# Fitting a Nanobody to a MazG Domain Protein

The starting design is a nanobody of 117 residues whose three binding loops (CDRs) rest against a largely helical surface of its target, a MazG nucleotide pyrophosphohydrolase domain-containing protein from Anaerocolumna aminovalerica. All structures and binding effects described here are computed, not measured.

Target sequence: MEKLKEIIKNVIDGIEVTTNLFYQQKNQEGFTELEGIIYLLNNMTNRVSELELEGNHVNIDIVKVNQILTDAMNALENLDTILLSDILNYELKEVLIEYQDSIL

Starting nanobody: EVQLVESGGGLVQPGGSLRLSCAASGGTISTYGVGWFRQAPGKEREFVAAIIQFIGYTAYADSVKGRFTISADNSKNTAYLQMNSLKPEDTAVYYCAKALGKVPTDWGQGTLVTVSS

A model of the two together, with the target as the first chain:
């Protein structure tokens, strides 16, 4: 549980950095930071799977997260970094913040 | 640093098939996306296909949809491009790259595919 909390905090922080770069049209730097977010999200997915195999319930909807990420990658495919940033800020970050709030 | 080595290129007749491989070392492809790109003589490098395995995301250029299939084998740290129904227009040097969809960051050295009678 503690490792998962740290990963999620780092994803949320990374979303804020990444989207600010894209809103400033610093796209190359934004793509570099986005790569780091994708790496952390893979780790999050693996950690959730580990915890559930150990008998713990994790209140994160991974199917929804992966659907949100597919929408984000489709925005990137169209080079729409503003839509990509809106998806990260208002869909992905909200799911992760709901998890953080559920464990307070 | 990730190093990418392409293989499987060669001469093939129109309508034929080839499978390209992209072996990675110095990093894990399962953590990032992998893409295939190609460059025909005198043309700009263009996107072909991409995969981010853990999301279930794949993307293809319109010119190759239905003919090419990208995949990854995480146990071998290798990505593949299965190319079917090849056309002379598919003649190019094919590059794999560490990529988020259409956005590459690290390149392989390329493998030549020639589709000719």
């Amino acid at each position: 549980m503690e490792k998962l909390k740290e990963i999620i905090k780092n994803v949320i922080d990374g979303i804020e950095v990444t989207t600010n770069l894209f809103y400033q049209q610093k796209n190359q730097e934004g793509f570099t930071e986005l790569e780091g977010i994708i790496y952390l999200l893979n780790n999050m997915t693996n950690r959730v799977s580990e915890l559930e195999l150990e008998g713990n319930h994790v209140n994160i909807d991974i199917v929804k997260v992966n659907q949100i990420l597919t929408d984000a990658m489709n925005a990137l495919e169209n080079l729409d970094t503003i839509l990509l940033s809106d998806i990260l800020n208002y869909e992905l970050k909200e799911v992760l913040i709901e998890y953080q709030d559920s464990i307070l | 640093e990730v190093q990418l080595v392409e293989s499987g290129g060669g001469l093939v007749q129109p309508g034929g098939s080839l499978r390209l491989s992209c072996a990675a070392s110095g990093g894990t492809i399962s953590t990032y996306g992998v893409g295939w790109f190609r460059q025909a003589p005198g043309k700009e490098r263009e996107f072909v296909a991409a995969i981010i395995q853990f999301i279930g995301y794949t993307a293809y250029a319109d010119s190759v949809k239905g003919r090419f299939t990208i995949s990854a084998d995480n146990s071998k740290n290798t990505a593949y491009l299965q190319m079917n129904s090849l056309k002379p227009e598919d003649t190019a040097v094919y590059y794999c790259a560490k990529a988020l969809g259409k956005v590459p960051t690290d390149w392989g050295q390329g493998t030549l595919v020639t589709v000719s009678s």

Numbering runs sequentially along each chain and follows no antibody scheme. In CDR1, Thr31 touches target Tyr39. In CDR2, Phe54 lies against target Ile38, Leu41 and Asn42, Ile55 meets Leu69, and Ile52 and Tyr57 meet Met73. In CDR3, Lys98 forms a salt bridge with target Glu35, Leu100 touches Leu34 and Glu35, Lys102 hydrogen bonds to the backbone of Glu77, and Val103 rests on Phe31 and Leu76.

Every substitution is made in the nanobody, on the best design so far, called the current lead.

## 1. Positions 52 and 100

Isoleucine 52 changes to alanine and leucine 100 to lysine. The isoleucine touches target Met73, and the leucine touches Leu34 and Glu35.

This variant is predicted to engage the target less strongly than the starting design, which remains the lead. No reliable pose emerges. Shortening one greasy side chain and putting a charge on another could each weaken hydrophobic packing.

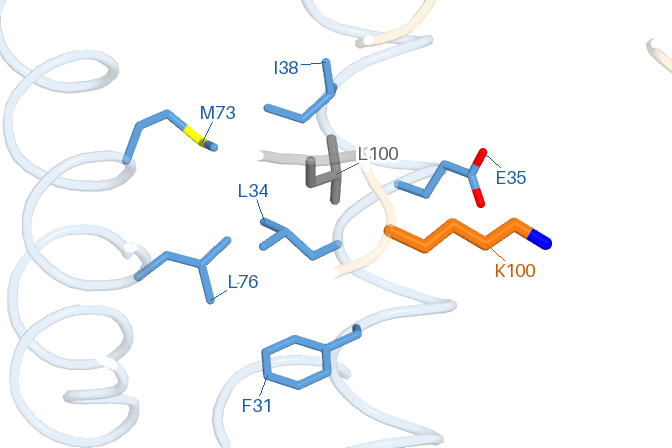
Leucine 100 to lysine near target Leu34 and Glu35, overlaid on the earlier pose, with the old side chain gray, the new one orange and target residues blue. Each close-up shows one of several predicted models, with close polar atoms joined by dashes; the text follows the consensus of the predictions, so the two can differ.

## 2. Position 31

Threonine 31, which rests on target Tyr39, changes to asparagine.

The substitution probably leaves the nanobody binding far more tightly, by prediction, and it is carried forward. Asn31 keeps the Tyr39 contact and adds a hydrogen bond to target Asn42. Elsewhere, the Phe54 backbone bonds to target Asn66, Ile55 reaches Thr70, and Leu100 reaches Phe31. The amide extends farther than a threonine hydroxyl, and its new bond may help seat all three loops.

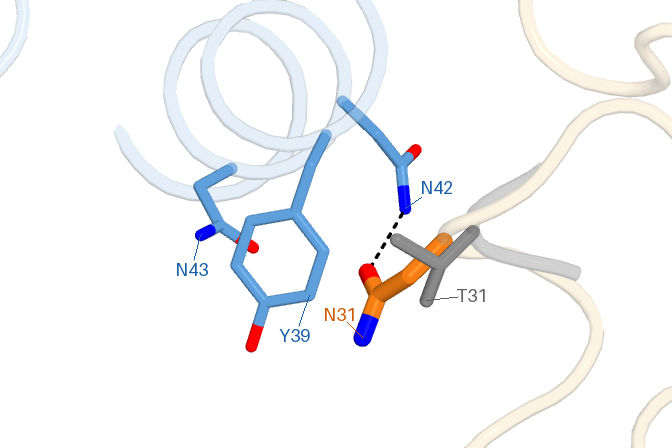
Threonine 31 to asparagine beside target Tyr39, Asn42 and Asn43.

## 3. Positions 54 and 57

Phenylalanine 54 changes to tyrosine and tyrosine 57 to histidine. Phe54 sits among target Ile38, Leu41, Asn42 and Leu69, while Tyr57 lies on Met73 and Glu77 and hydrogen bonds to the latter.

The computed verdict is a large loss, with no dependable placement on the target. An added hydroxyl may be unwelcome in the mostly nonpolar site around position 54, or histidine may be too short to reach Glu77.

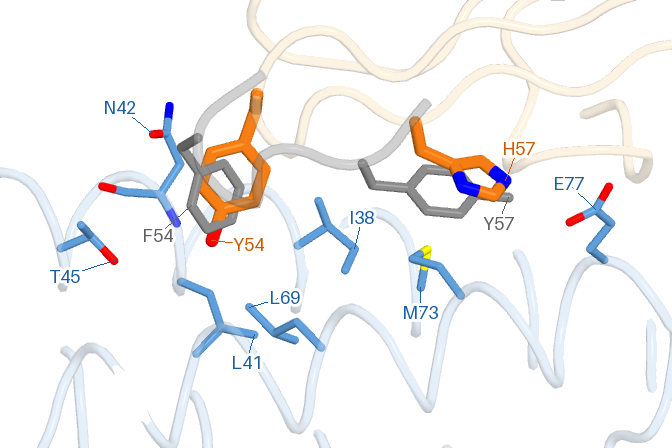
Phenylalanine 54 to tyrosine and tyrosine 57 to histidine near target Ile38, Leu41, Met73 and Glu77.

## 4. Positions 55 and 100

Isoleucine 55 changes to phenylalanine and leucine 100 to isoleucine. Ile55 contacts target Asn66, Leu69 and Thr70, and Leu100 contacts Phe31, Leu34 and Glu35.

The variant is expected to engage the target far less strongly than the current lead, and its position is uncertain. Both replacements are hydrophobic, so shape is the likelier problem: one adds a bulky ring, and the other moves a branch next to the backbone.

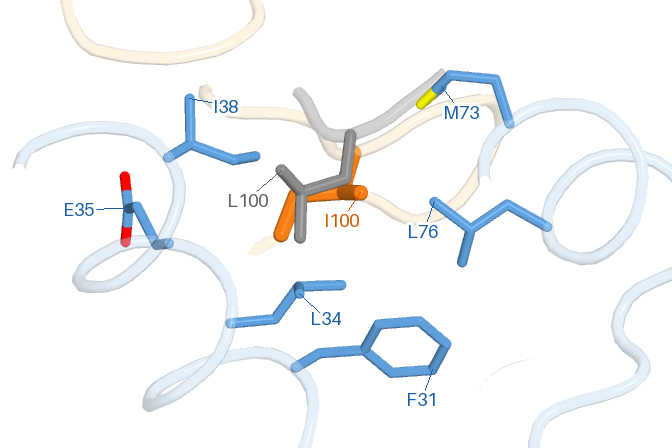
Leucine 100 to isoleucine near target Phe31, Leu34 and Glu35.

## 5. Position 57

Tyrosine 57, which covers target Met73 and hydrogen bonds to Glu77, changes to arginine.

Modelled binding becomes much looser, and no convincing complex is found. Arginine could in principle pair with Glu77, but a flexible, charged chain is probably a poor replacement for a flat ring against methionine. Because the substitution stands alone, the loss can be assigned to this position.

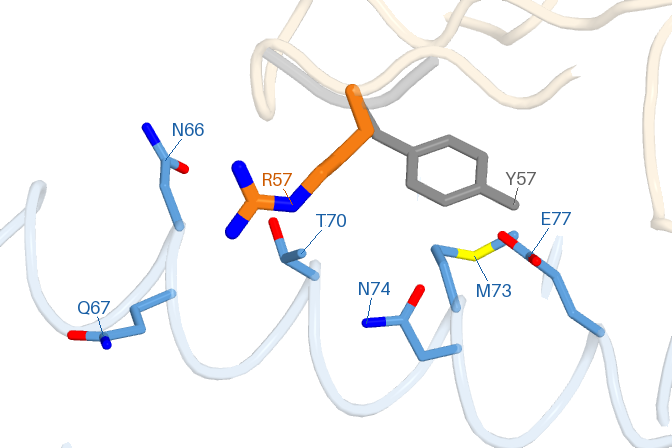
Tyrosine 57 to arginine near target Met73, Asn74 and Glu77, overlaid on the earlier pose.

## 6. Positions 54 and 57

Phenylalanine 54 changes to tryptophan and tyrosine 57 to serine. The original rings occupy the target patch around Ile38 and Leu41 and the surface of Met73 and Glu77, respectively.

The predicted result is a large loss, without a trustworthy pose. Tryptophan may crowd its site, while serine keeps a hydroxyl but gives up tyrosine's reach and packing surface. Either could be responsible.

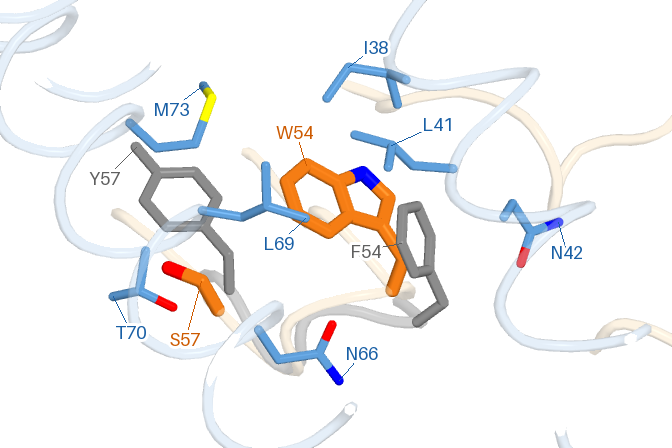
Phenylalanine 54 to tryptophan and tyrosine 57 to serine near target Ile38, Leu41 and Met73, overlaid on the earlier pose.

## 7. Position 31

Asparagine 31 changes to serine. The asparagine touches target Tyr39 and hydrogen bonds to Asn42.

The serine variant is predicted to hold the target less strongly than the current lead, so it is set aside. Ser31 still touches Tyr39, but the hydrogen bond disappears. Phe54 also loses target Leu69, and Leu100 loses Phe31. In this setting, serine seems too short to reach Asn42.

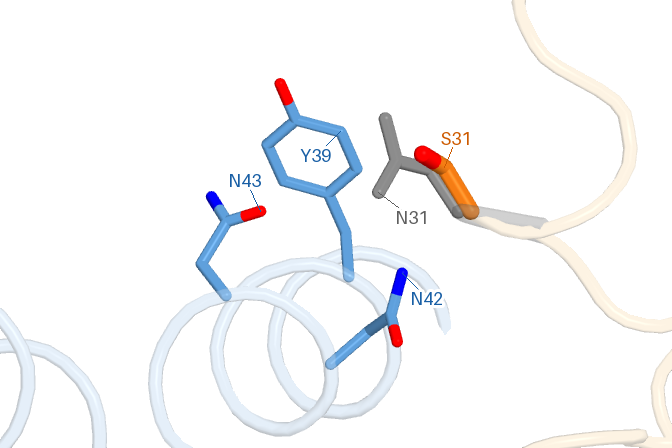
Asparagine 31 to serine beside target Tyr39, Asn42 and Asn43.

## 8. Position 31

Asparagine 31, still in contact with target Tyr39 and Asn42, changes to valine.

This probably leaves the nanobody with a much weaker predicted grip, and no clear binding position emerges. Valine resembles the original threonine in shape, but its side chain cannot form hydrogen bonds. The comparison suggests that a polar group matters here.

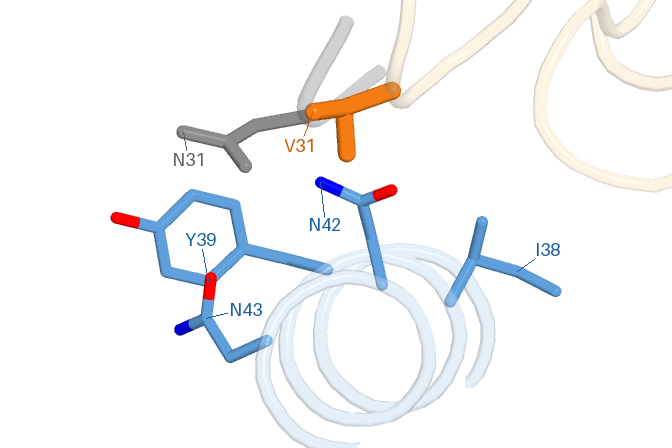
Asparagine 31 to valine near target Ile38, Tyr39 and Asn42.

## 9. Positions 54, 102 and 105

Phenylalanine 54 changes to tyrosine, lysine 102 to asparagine, and threonine 105 to lysine. Phe54 occupies the patch around target Ile38, Lys102 only grazes Glu77, and Thr105 touches and hydrogen bonds to Glu35.

The computed verdict is a large loss, and the complex is poorly defined. Tyrosine 54 is shared with design 3, which makes its hydroxyl a suspect, although the CDR3 substitutions could also contribute.

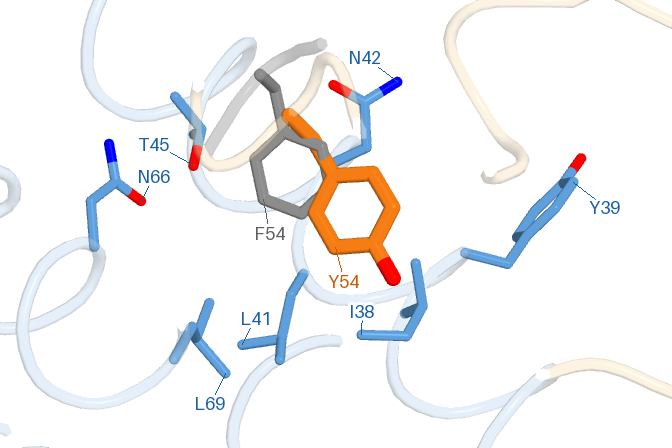
Phenylalanine 54 to tyrosine near target Ile38, Leu41 and Asn42, overlaid on the earlier pose.

## 10. Positions 32 and 55

Tyrosine 32 changes to isoleucine and isoleucine 55 to valine. Tyr32 lightly brushes target Glu35 and Tyr39, while Ile55 rests on Asn66, Leu69 and Thr70.

The variant is modelled as engaging the target far less strongly than the current lead, with no reliable pose. Valine may leave a gap, or Tyr32 may support its loop, but the earlier contacts do not explain so large a drop.

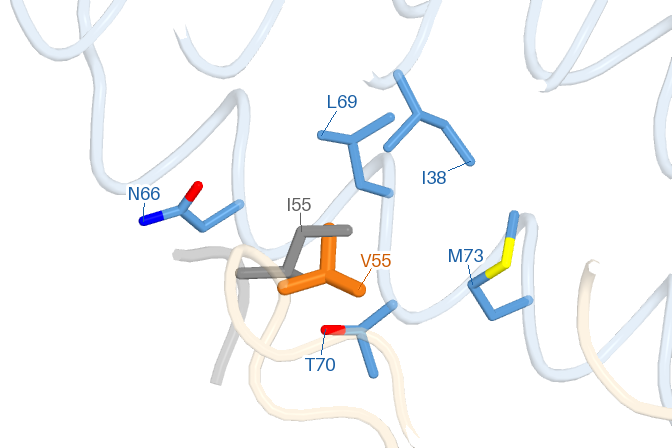
Isoleucine 55 to valine near target Asn66, Leu69 and Thr70.

## 11. Positions 31, 99 and 101

Asparagine 31 changes to serine, alanine 99 to serine, and glycine 101 to leucine. Asn31 contacts target Tyr39 and Asn42, Ala99 has no consistent partner, and Gly101 just skims Met73.

Together these are expected to leave binding far tighter, and all three pass into the current lead. Leu101 lies against target Met73, Leu76 and Glu77. Ser31 keeps only Tyr39, and Ser99 makes no lasting contact. CDR2 also readjusts: Ile55 trades target Thr70 for Met73, Tyr57 gains Thr70 and a hydrogen bond to Asn74, and Phe54 loses Leu69 and its backbone bond to Asn66.

Since serine 31 alone is unfavorable in design 7, the likeliest explanation is that leucine covers hydrophobic surface that glycine leaves open. A contribution from Ser99 cannot be excluded.

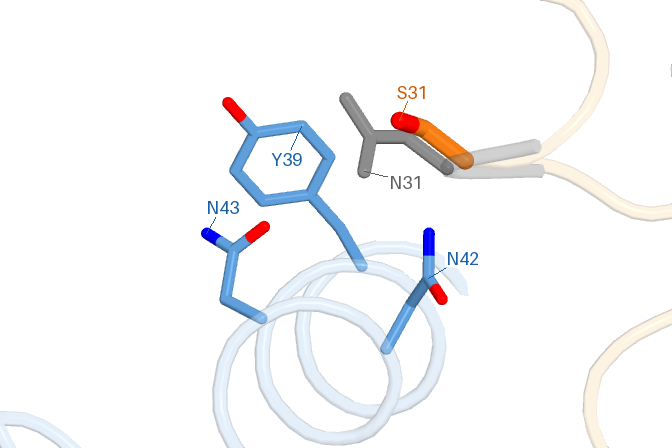
Asparagine 31 to serine beside target Tyr39, Asn42 and Asn43.

## 12. Positions 31, 54 and 100

Serine 31 changes to tyrosine, phenylalanine 54 to leucine, and leucine 100 to phenylalanine. Ser31 touches target Tyr39; Phe54 touches Ile38, Leu41, Asn42 and Thr45; and Leu100 touches Phe31, Leu34 and Glu35.

The prediction is a large loss, with no settled placement. Two sites gain a ring while a third loses one, so both crowding and lost packing are plausible.

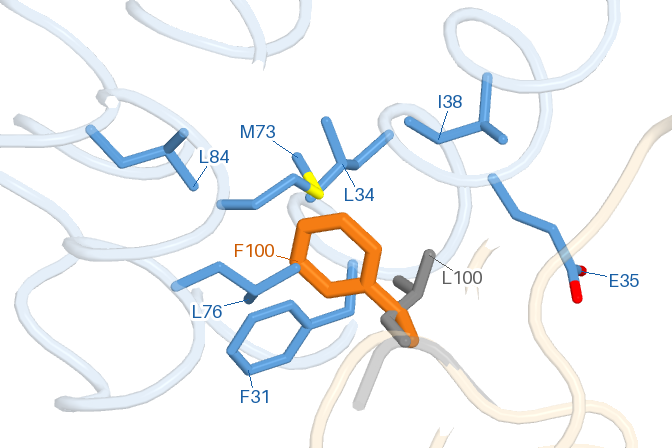
Leucine 100 to phenylalanine near target Phe31, Leu34 and Leu76, overlaid on the earlier pose.

## 13. Positions 54 and 101

Phenylalanine 54 changes to leucine and leucine 101 to isoleucine. Phe54 spans target Ile38, Leu41, Asn42 and Thr45, and Leu101 covers Met73, Leu76 and Glu77.

This variant is predicted to bind far less strongly than the current lead, and no credible pose appears. Both positions stay nonpolar, which suggests that at least one needs a particular shape.

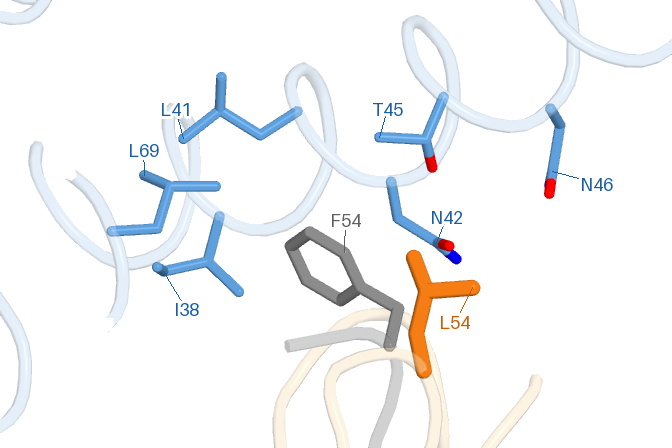
Phenylalanine 54 to leucine near target Ile38, Leu41 and Thr45, overlaid on the earlier pose.

## 14. Positions 100 and 105

Leucine 100 changes to methionine and threonine 105 to leucine. Leu100 contacts target Phe31, Leu34 and Glu35, and Thr105 touches and hydrogen bonds to Glu35.

The pair probably leaves the nanobody binding more tightly in the model, and both substitutions are kept. Met100 retains target Leu34 and Glu35, releases Phe31, and reaches Ile38 and Leu76. Leu105 gives up the hydrogen bond but touches both Phe31 and Glu35. Flexible, unbranched methionine may reach farther between the helices while leucine takes over Phe31, though their contributions cannot be separated.

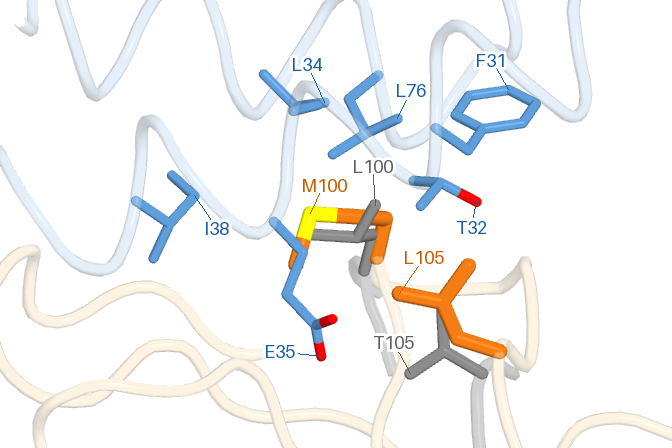
Leucine 100 to methionine and threonine 105 to leucine near target Phe31, Glu35, Ile38 and Leu76.

## 15. Positions 54, 57 and 101

Phenylalanine 54 changes to threonine, tyrosine 57 to tryptophan, and leucine 101 to glutamate. Phe54 fills the patch from target Ile38 to Leu69; Tyr57 lies along Thr70, Met73, Asn74 and Glu77; and Leu101 covers Met73, Leu76 and Glu77.

The computed verdict is a large loss, and the pose is unresolved. Threonine offers less packing surface, tryptophan lacks the hydroxyl that can bond to target Glu77, and glutamate may repel that same residue. Any of these could matter.

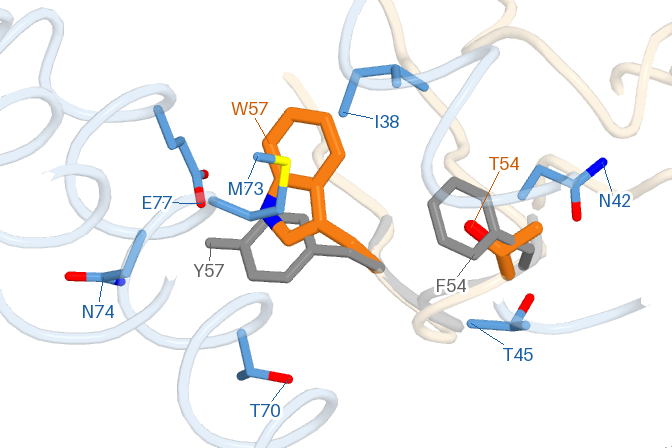
Tyrosine 57 to tryptophan and phenylalanine 54 to threonine near target Ile38, Met73 and Glu77, overlaid on the earlier pose.

## 16. Positions 31 and 32

Serine 31 changes to asparagine and tyrosine 32 to tryptophan. In the current lead, Ser31 touches target Tyr39 and now hydrogen bonds to Asn42, while Tyr32 rests on Glu35 and Tyr39.

The variant is expected to engage the target less strongly, and the lead is unchanged. Asn31 reproduces both serine contacts, but Trp32 loses Tyr39 and only brushes Glu35. Lys98 also stops packing against target Glu35. The larger ring is therefore the likelier cause, although it is not tested alone.

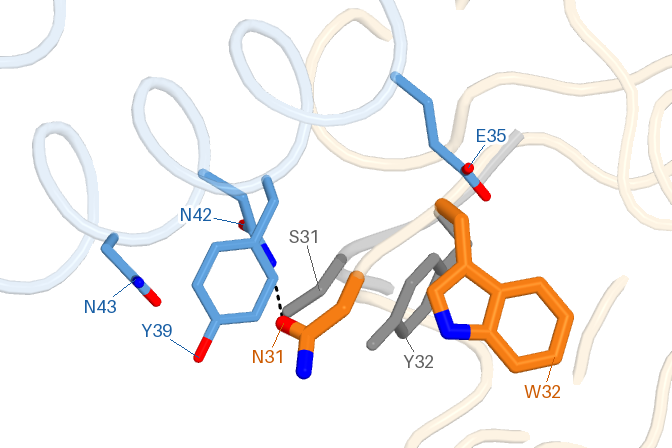
Serine 31 to asparagine and tyrosine 32 to tryptophan near target Glu35, Tyr39 and Asn42.

## What the target wants from a binder

The best overall is design 14, which is predicted to bind far better than the start and has a confidently modelled interface. It carries threonine 31 to serine, alanine 99 to serine, leucine 100 to methionine, glycine 101 to leucine, and threonine 105 to leucine.

Final nanobody: EVQLVESGGGLVQPGGSLRLSCAASGGTISSYGVGWFRQAPGKEREFVAAIIQFIGYTAYADSVKGRFTISADNSKNTAYLQMNSLKPEDTAVYYCAKSMLKVPLDWGQGTLVTVSS

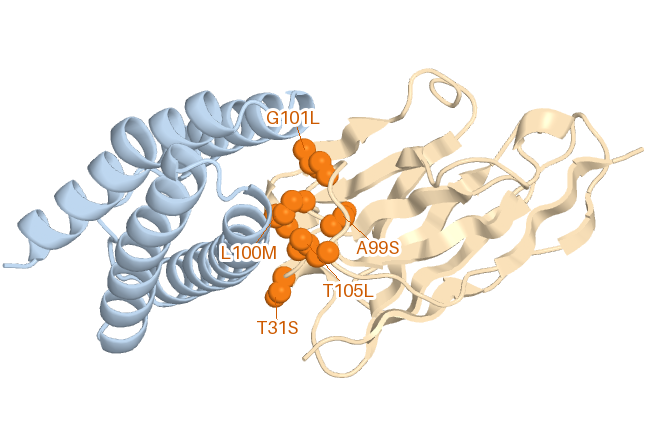
The whole final complex, with the target pale blue, the nanobody pale orange, and side chains that differ from the start as orange spheres.

The predictions favor a hydrophobic CDR3, with Met100 reaching target Leu34, Ile38 and Leu76, Leu101 covering Met73 and Leu76, and Val103 and Leu105 on Phe31. Beside this core, the best design keeps Lys98 paired with target Glu35 and Lys102 bonded to the Glu77 backbone.

In CDR2, they favor keeping Phe54 against target Ile38 and Leu41, Ile55 against Leu69 and Met73, and Tyr57 across Met73 with a hydrogen bond to Glu77. Every design that alters one of these three fares far worse, although only position 57 is tested alone. In CDR1, they favor Tyr32 and a small polar residue at position 31, asparagine or serine depending on the surrounding loops, that can bond to target Asn42.

The clearest things to avoid are valine at 31 and arginine at 57. Combined substitutions also argue, less directly, against charges at 100 or 101 and against resizing or rebranching the well-packed side chains of CDR2.